Mutating an antibody Fv against RaiA

The target is ribosome-associated translation inhibitor RaiA, from a Rhodothermales bacterium.

Target sequence: MHIQITARHFHASDRLHEYARKKLQRLERFYDGITGIEVILTKEGQPTTNSVEMNASVHRQQLVAHAEGQTHEEAVDECVDRLKRQVVKYKDKLREKR

Starting antibody, with VH and VL each numbered sequentially: VH: QVQLQESGPGLVAPSQSLSITCTVSGFSLTDYSVNWVRQPPGKGLEWLGMISETGSTDYNSALKSRLSISKDNSKSQVFLKMNSLHTDDTARYYCARQDFGALDYWGQGTTLTVSS VL: DIVLTQSPASLSASVGETVTITCRASGNIEDILAWYQQKQGKSPQLLVYYTSNLADGVPSRFSGSGSGTQYSLKINSLQPEDFGSYYCQHGDDYPYTFGGGTKLEIK

The two are predicted to dock like this:
């Protein structure tokens, strides 16, 4: 699985990159059907917000989650939680198409 | 249909090694992780370890020095090896398929008795 | 390693009653908690995964709930086939662990 993490409008620390990477590796263990995850970390706005967008590639589609938080770590955690719920729903749709 | 079936030696002497084979059908070992779980007579479930679809392994922290899990994807087989057996290792041994951090299909288990 | 503490260890109830079994984790497990039923002499069977999702073929009288470190399995209107042992299990990270079990007996 390929994990790509990009920071926009700020420089993400090595610690933030490692935090996100560890959380995404756990998401991969949750659902083996994820082939790649693109993460966009953004800090911008008035007032400044910490936002995260995650795009997880699965068979024949992509699952997208977005979250904001008081820190990027909080936003990462919420995005991962949203993706977990989406992969469960995605798998249920595959079962229904039998 | 998804099926898992364990086979093992049944009876083994202390200090010997255990080797159990899990044969799976209805799914590919390249798509799913497989876990090993044991249950001593009259006791609860104890997780032993797993092998991922890519071949990565993780083990029970207290047992990891004695455990080895491997697989043969082409034969649809997962192998559990445990060294230096004790009478406390007497249990029913299960393999199970992993999905969403849970174990959705289980084999019927094979009993190991460690006795002198 | 995460320790799962189940309560109660054993429970007696009558057919038609509603029971709740709890599972407390020693740390946050990100809602990745499963419940299993094991009847005497049989393999465990998955009931609930990801806290509240029923496995295929599980009757709707079973329900799971919780978050963080506190989780519950509820069985409404107990049936004769519901008696047996119940286990929780976390799947957030390795090693996975099981709770100590709850034996549900007919009163």
């Amino acid at each position: 699985m390929h994990i790509q993490i990009t920071a926009r409008h700020f420089h993400a620390s090595d610690r933030l990159h490692e935090y996100a990477r560890k959380k995404l590796q756990r998401l991969e263990r949750f659902y083996d059907g994820i082939t790649g995850i693109e993460v966009i970390l953004t800090k911008e706005g008035q007032p400044t917000t910490n936002s995260v967008e995650m795009n997880a590639s699965v068979h024949r589609q992509q699952l997208v989650a977005h979250a904001e938080g008081q820190t990027h770590e909080e936003a990462v955690d919420e995005c991962v939680d949203r993706l977990k719920r989406q992969v469960v729903k995605y798998k249920d749709k595959l079962r229904e198409k039998r | 249909q998804v099926q898992l079936q364990e086979s093992g030696p049944g009876l083994v002497a202390p200090s010997q090694s255990l080797s159990i084979t899990c044969t799976v059908s209805g799914f590919s070992l390249t798509d799913y992780s497989v876990n090993w779980v044991r249950q001593p007579p009259g006791k609860g479930l104890e997780w032993l370890g797993m092998i991922s679809e890519t071949g990565s392994t993780d083990y029970n922290s207290a047992l990891k020095s004695r455990l080895s899990i491997s697989k043969d994807n082409s034969k649809s087989q997962v192998f559990l090896k445990m060294n230096s057996l004790h009478t406390d290792d007497t249990a029913r041994y299960y393999c199970a398929r992993q999905d969403f951090g849970a174990l959705d299909y289980w084999g019927q288990g094979t009993t190991l008795t460690v006795s002198s | 390693d995460i320790v799962l503490t189940q309560s109660p260890a054993s429970l007696s109830a009558s057919v038609g009653e509603t029971v709740t079994i709890t599972c407390r984790a020693s740390g946050n497990i990100e809602d990745i908690l499963a419940w299993y039923q094991q009847k005497q002499g049989k393999s465990p069977q998955l009931l609930v995964y990801y806290t509240s999702n029923l496995a295929d073929g599980v009757p709707s009288r079973f329900s799971g709930s919780g978050s963080g470190t506190q989780y519950s399995l509820k069985i409404n209107s107990l049936q004769p086939e519901d008696f047996g042992s119940y286990y929780c299990q976390h799947g957030d990270d390795y090693p996975y662990t099981f709770g100590g079990g709850t034996k549900l007996e007919i009163k």

All structures and outcomes here come from computed predictions of interface quality, and none has been checked by experiment.

Variant 1. The starting design is the baseline, and the mutation is VL Y50L, in CDR-L2. VL Tyr50 lies against target Phe30, Lys84 and Arg85 and forms a hydrogen bond with target Asp81. The variant ranks worse. It yields no reliable bound structure, so the leucine's contacts are unknown. Leucine is hydrophobic but lacks both the flat ring and the hydroxyl, and a ring probably suits a surface made of a phenylalanine and the long stems of basic side chains.

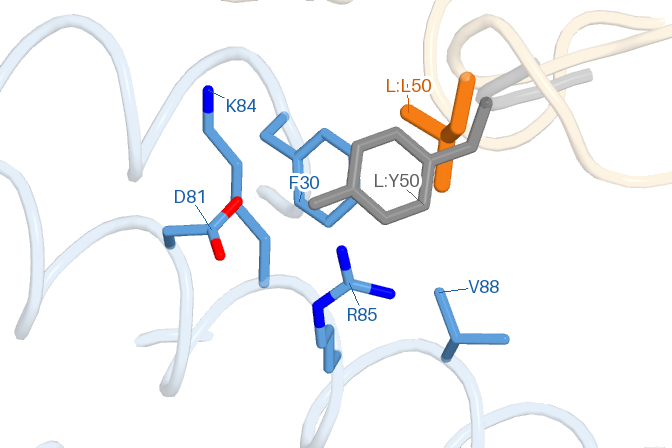
VL Y50L near target Phe30, Asp81, Lys84 and Arg85, with the old side chain in gray, the new one in orange and target residues in blue. Throughout, dashed lines are the polar contacts of just the one model drawn; some don't hold up in repeat predictions, and the text doesn't count them.

Variant 2. VH F100M/VL D93Y changes both CDR3 loops. VH Phe100 nestles among target Phe30, Tyr31, Val87, Val88 and Lys91, while VL Asp93 rests on target Arg26 and makes salt bridges to it and to Arg29. This pair ranks worse than the baseline, and the model cannot place it with confidence. Flexible methionine may fill the hydrophobic patch less well than a ring, and tyrosine cannot balance the arginines' charge. Either mutation, or both, could be responsible.

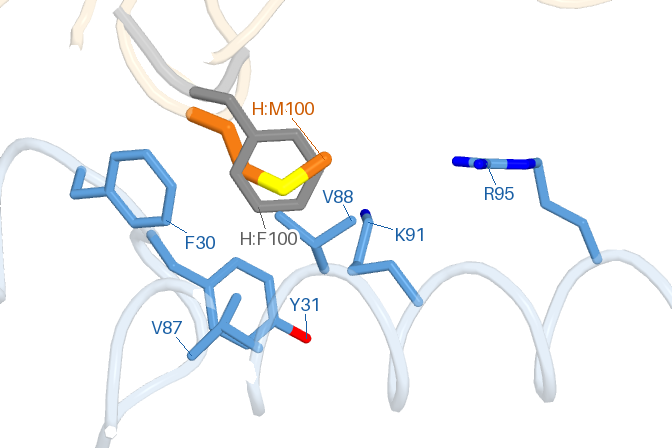
VH F100M among target Phe30, Tyr31, Val87, Val88 and Lys91.

Variant 3. VH F100V/VL Y50I replaces aromatic residues with smaller aliphatic ones. VH Phe100 and VL Tyr50 both touch target Phe30, the former also reaching toward Val88 and Lys91 and the latter toward Lys84 and Arg85. The result ranks worse, with no trustworthy arrangement of the complex. Valine and isoleucine branch at the beta carbon, close to the backbone, and may leave space that the rings used to fill. Their separate effects cannot be told apart.

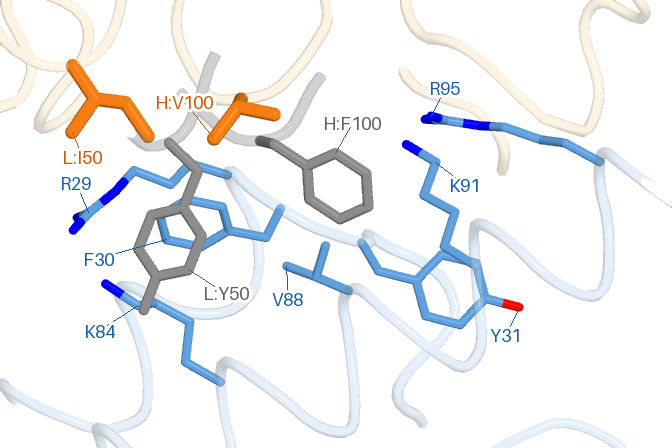
VH F100V/VL Y50I with target Phe30, Tyr31, Lys84, Val88 and Lys91.

Variant 4. VH Y32N puts a small amide in CDR-H1, where the tyrosine only grazes target Asp32 and Lys91. It ranks better and becomes the baseline. VH Asn32 keeps just a faint contact with target Asp32. Elsewhere, VL Tyr50 loses its hydrogen bond to target Asp81, and VL Glu30 now sits near that same acid, a pairing of like charges. These contacts do not explain the gain, though they suggest that the tyrosine's hydrogen bond is dispensable.

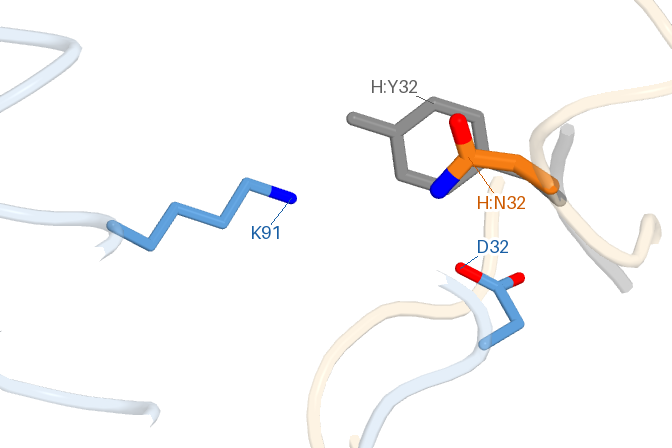
VH Y32N beside target Asp32 and Lys91.

Variant 5. VH D31S/VL D92Y removes an acid from each chain. VH Asp31, in CDR-H1, has only a glancing contact with target Asp32, and VL Asp92, in CDR-L3, forms a salt bridge with target Arg26. The variant ranks about level with the baseline and is not kept. VH Ser31 remains marginal, while VL Tyr92 lies against target Arg26 and hydrogen-bonds to it. VL Glu30 also trades its closeness to target Asp81 for a salt bridge with Lys84. The new contacts may make up for the lost charge pair, since an arginine can engage an aromatic ring as well as an acid.

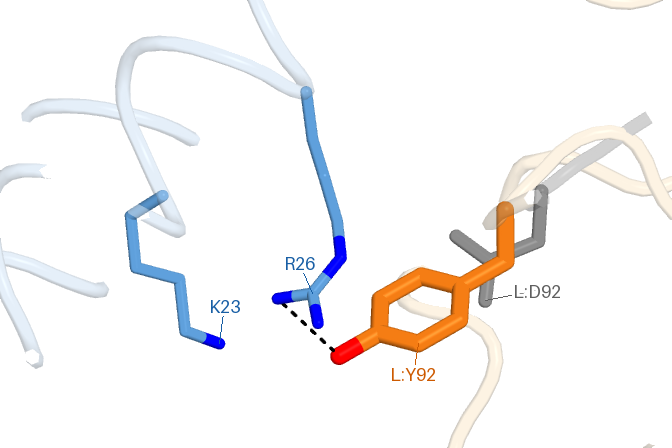
VL D92Y near target Lys23 and Arg26.

Variant 6. VH D104N/VL Y49D takes a negative charge out of CDR-H3 and adds one to the VL framework. VH Asp104 brushes target Arg95, and VL Tyr49 lightly touches target Val88, Asp92 and Arg95. The combination ranks far worse, and no dependable complex emerges. Such slight contacts hardly account for so large a drop. The new aspartate may be poorly suited to a place near a valine and another acid, or either mutation may disturb the support of CDR-H3, since both positions commonly lie at the base of that loop.

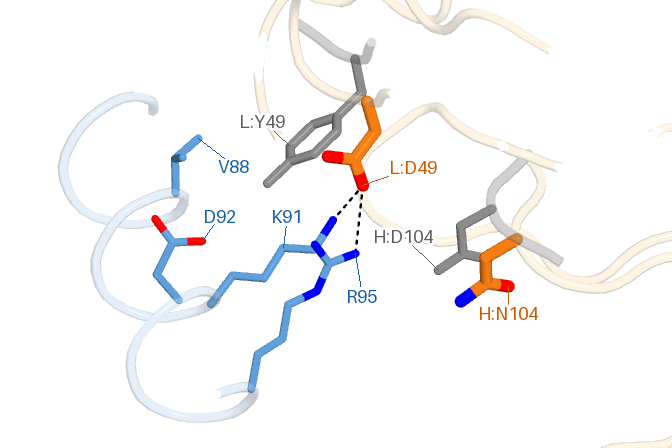
VH D104N/VL Y49D with target Val88, Lys91, Asp92 and Arg95.

Variant 7. VH Q98Y introduces a ring in CDR-H3, at a glutamine that just reaches target Arg29. This ranks worse. The prediction does not settle on a bound structure, so there are no new contacts to inspect. Tyrosine can pair well with arginine, but here its bulk may crowd the loop that carries VH Phe100.

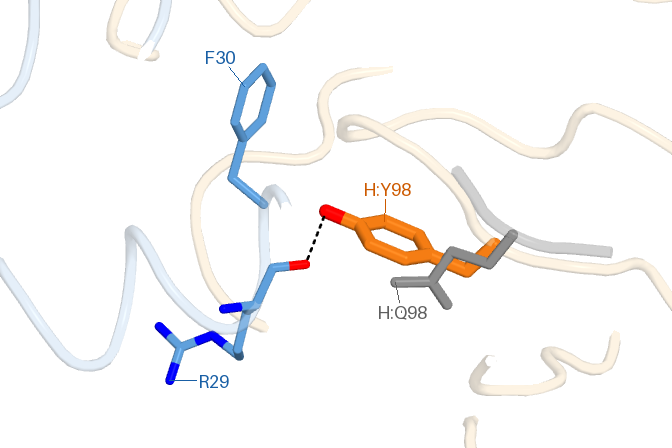
VH Q98Y near target Arg29 and Phe30.

Variant 8. The mutations are VH E53H/D99E. VH Glu53, in CDR-H2, presses against target Asp32, bringing negative charges together, and VH Asp99, in CDR-H3, makes salt bridges with target Lys91 and Arg95. The variant ranks far better, and both mutations enter the baseline. VH His53 still lies against target Asp32 but now hydrogen-bonds to its side chain and backbone. VH Glu99 bridges to Lys91 alone in this model, and VL Asp93 regains a salt bridge with target Arg26. Replacing repulsion with hydrogen bonds is the likeliest source of the gain, although this variant cannot separate the two mutations.

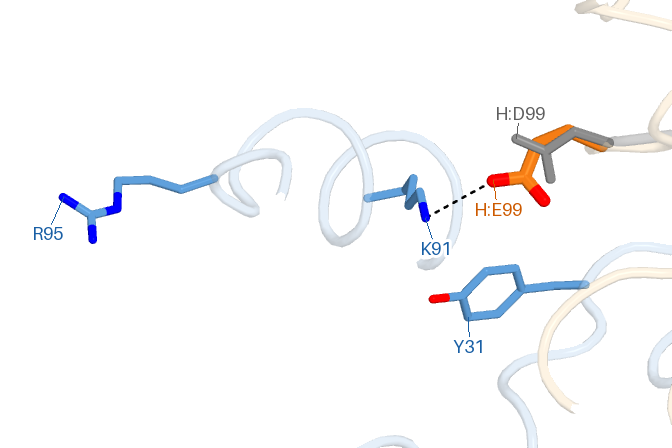
VH D99E with target Tyr31, Lys91 and Arg95.

Variant 9. VL I32V shortens a CDR-L1 side chain by one methyl group, where the isoleucine sits against target Phe30. The variant ranks better, so the valine is carried forward. VL Val32 touches the same phenylalanine, and the contacts offer no clear explanation. Perhaps the smaller side chain keeps the hydrophobic contact while letting its neighbors settle more comfortably.

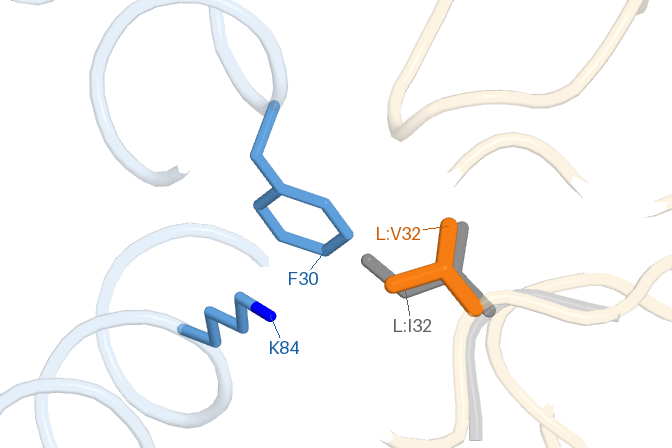
VL I32V beside target Phe30 and Lys84.

Variant 10. VH S33T/VL D92E makes conservative changes in CDR-H1 and CDR-L3. VH Ser33 hydrogen-bonds to target Asp32 through its backbone and its side chain, and VL Asp92 pairs with target Arg26. The ranking is essentially unchanged, and the baseline stands. VH Thr33 preserves the hydrogen bonds, the longer VL Glu92 reaches target Lys84 as well as Arg26, and VH Glu99 now leans on target Lys91. Keeping the hydroxyl and the charge seems to be enough. The added salt bridge brings no evident benefit, as is common for charge pairs exposed to water.

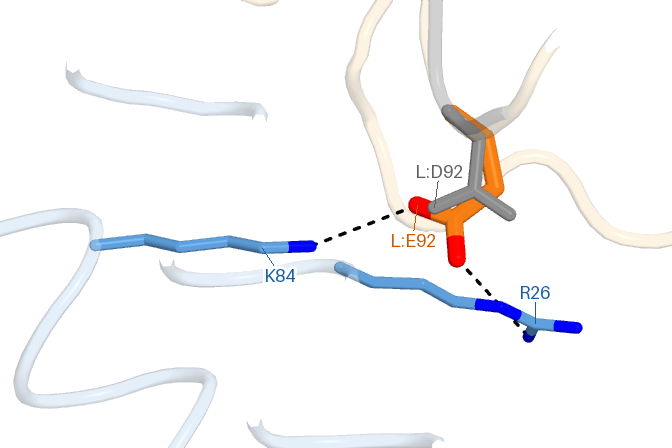
VL D92E with target Arg26 and Lys84.

Variant 11. VH G101T/VL D93N adds a side chain in CDR-H3 and neutralizes an acid in CDR-L3. VH Gly101 is in slight contact with target Phe30, and VL Asp93 forms salt bridges with target Arg26 and Arg29. Together they rank far worse, leaving no credible model of the complex. Asparagine has the shape of aspartate without its charge, while threonine may not fit the space or backbone angles available to glycine. How much each contributes is unknown.

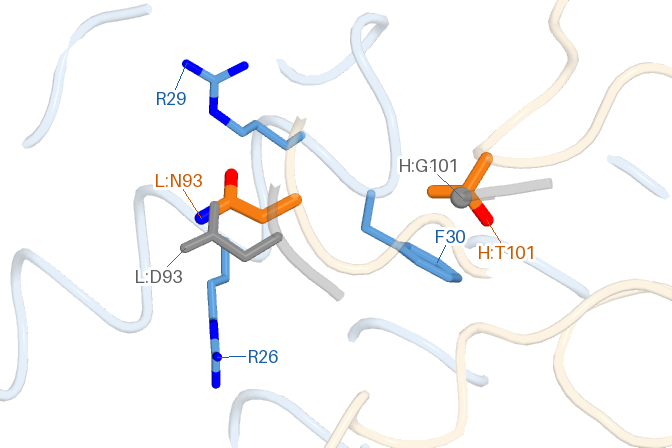
VH G101T/VL D93N near target Arg26, Arg29 and Phe30.

Variant 12. VH F100I is a single mutation in CDR-H3. In the baseline, VH Phe100 contacts target Phe30, Tyr31, Val87, Val88 and Lys91, and its backbone hydrogen-bonds to the backbone of Phe30. Isoleucine ranks worse. It still touches Phe30, Val88 and Lys91 but loses Tyr31, Val87 and the backbone bond. VL Tyr50 picks up a contact with target Val88, and VH Glu99 loses its salt bridge to target Arg95. The beta-branched side chain seems to cover too little of the patch, so hydrophobicity alone is probably insufficient.

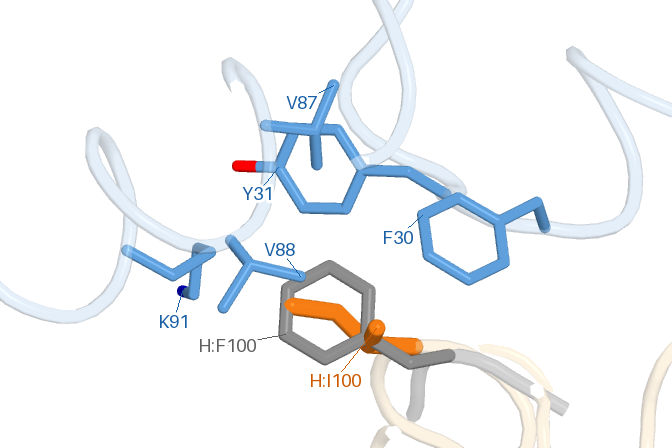
VH F100I among target Phe30, Tyr31, Val87, Val88 and Lys91.

Variant 13. VH S33L swaps a small hydroxyl side chain for a larger nonpolar one, at the serine that hydrogen-bonds to target Asp32. The variant ranks far worse. VH Leu33 merely rests against the aspartate, without hydrogen bonds. VH His53 loses its own bonds to that residue, and the distant salt bridge from VL Glu30 to target Lys23 disappears too. Leucine probably shields the carboxylate from water while displacing its polar partners. The tolerance of threonine in variant 10 fits a need for something small with a hydroxyl.

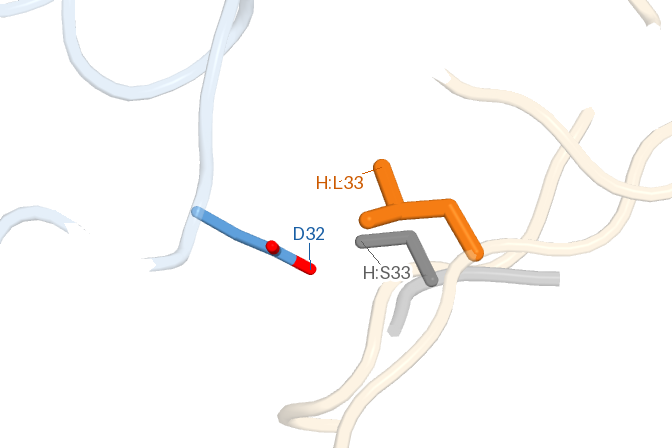
VH S33L next to target Asp32.

Variant 14. VH H53K places a positive charge in CDR-H2, where the histidine lies against target Asp32 and hydrogen-bonds to its side chain and backbone. Lysine ranks far worse. It keeps the close contact and the bond to the backbone, but loses the bond to the carboxylate and forms no salt bridge in its place. Opposite charge is evidently no guarantee of a good pairing. The compact histidine ring probably holds a donor in a position that the long, flexible lysine does not match.

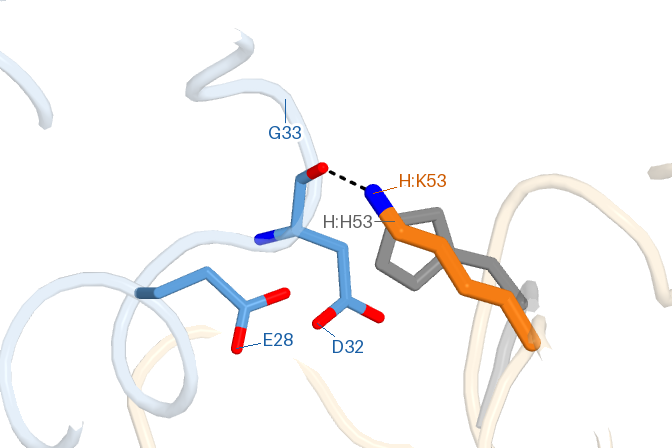
VH H53K near target Glu28, Asp32 and Gly33.

Variant 15. VH E99D restores the starting residue at this CDR-H3 position. In the current baseline model, VH Glu99 forms salt bridges with both target Lys91 and Arg95. The two designs rank about the same, and the glutamate stays. VH Asp99 makes the same salt bridges, presumably because these long basic side chains can adjust to either acid. This reversal also points to VH E53H as the main source of the gain in variant 8.

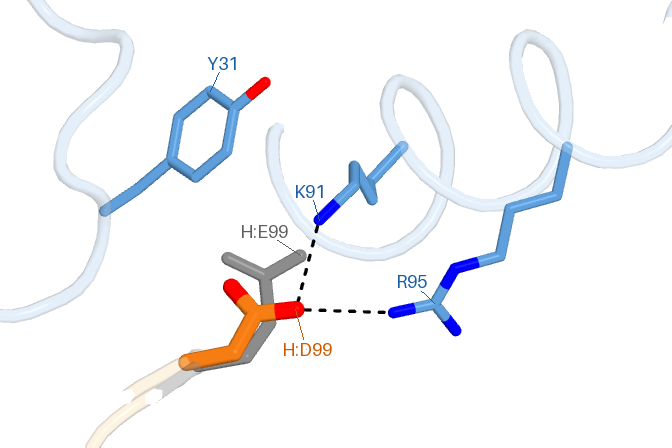
VH E99D with target Tyr31, Lys91 and Arg95.

Variant 16. VL D93S alters the CDR-L3 aspartate that pairs with target Arg26 and Arg29. On its own, this mutation ranks worse. VL Ser93 has no lasting contact with the target, probably because it is both short and uncharged. The acid therefore appears to matter, and its loss may have contributed to the results of variants 2 and 11.

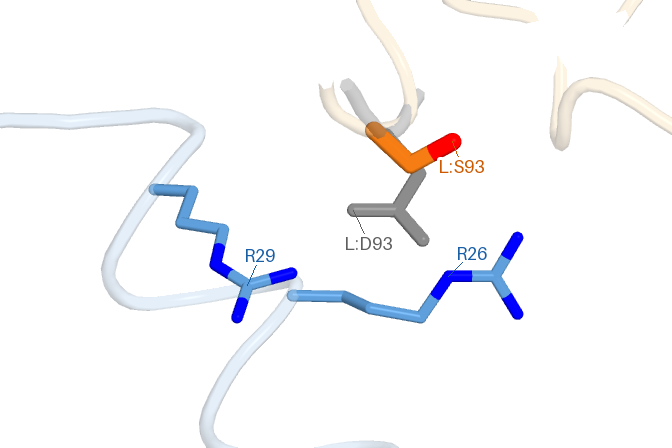
VL D93S facing target Arg26 and Arg29.

Variant 17. VH F100L puts leucine in place of the ring that spans target Phe30, Tyr31, Val87, Val88 and Lys91. It ranks on a par with the baseline, which keeps its phenylalanine. VH Leu100 gives up Val87 and the backbone hydrogen bond to Phe30 but retains the rest of the patch. As with isoleucine, VL Tyr50 gains target Val88 and VH Glu99 loses target Arg95. The visible difference from isoleucine is that leucine still reaches Tyr31. Like phenylalanine, it branches one carbon farther from the backbone, which may matter more here than aromaticity.

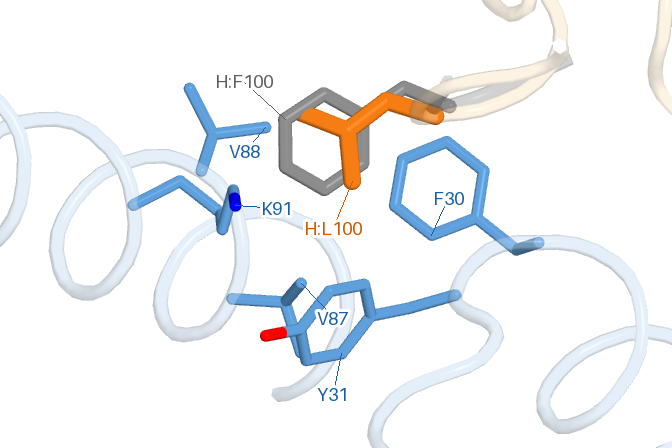
VH F100L among target Phe30, Tyr31, Val87, Val88 and Lys91.

The best design overall is variant 9, which carries VH Y32N/E53H/D99E and VL I32V. It ranks far better than the starting design, and its interface is predicted with moderate confidence.

Final sequence: VH: QVQLQESGPGLVAPSQSLSITCTVSGFSLTDNSVNWVRQPPGKGLEWLGMISHTGSTDYNSALKSRLSISKDNSKSQVFLKMNSLHTDDTARYYCARQEFGALDYWGQGTTLTVSS VL: DIVLTQSPASLSASVGETVTITCRASGNIEDVLAWYQQKQGKSPQLLVYYTSNLADGVPSRFSGSGSGTQYSLKINSLQPEDFGSYYCQHGDDYPYTFGGGTKLEIK

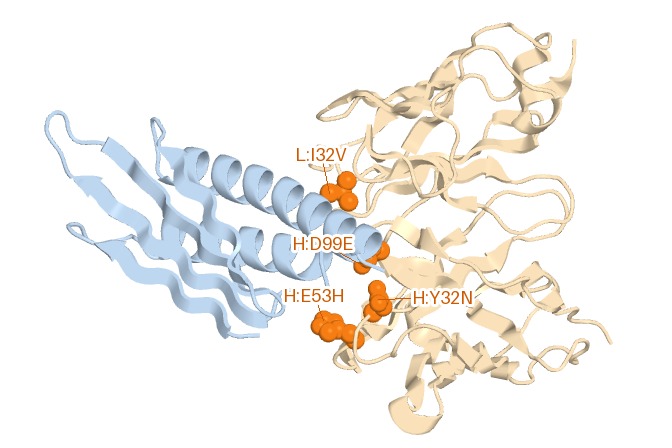
The whole final complex, with the target in pale blue, the binder in pale orange and the side chains that differ from the start as orange spheres.

Against RaiA, the predictions favor a hydrophobic center with well-placed polar partners around it. The center is the patch around target Phe30, Tyr31 and Val88. It is best covered by phenylalanine or leucine at VH 100, with tyrosine at VL 50 and valine in preference to isoleucine at VL 32. Target Asp32, in a loop, is best served by compact hydrogen-bond donors: histidine at VH 53 and serine or threonine at VH 33. Nearby, asparagine is favored over tyrosine at VH 32, for reasons that remain unclear.

The basic residues on the target's helices are matched by acids. The predictions favor aspartate at VL 93 for target Arg26 and Arg29, and accept either acid at VH 99 for target Lys91 and Arg95. VL 92 appears more forgiving, taking glutamate or tyrosine in paired mutations.

The predictions disfavor glutamate or lysine at VH 53, leucine at VH 33 or VL 50, isoleucine at VH 100, tyrosine at VH 98 and removal of the charge at VL 93. They also advise caution at VH Gly101, VH Asp104 and VL Tyr49, which scarcely touch the target and were changed only in pairs, but in pairs that rank far worse.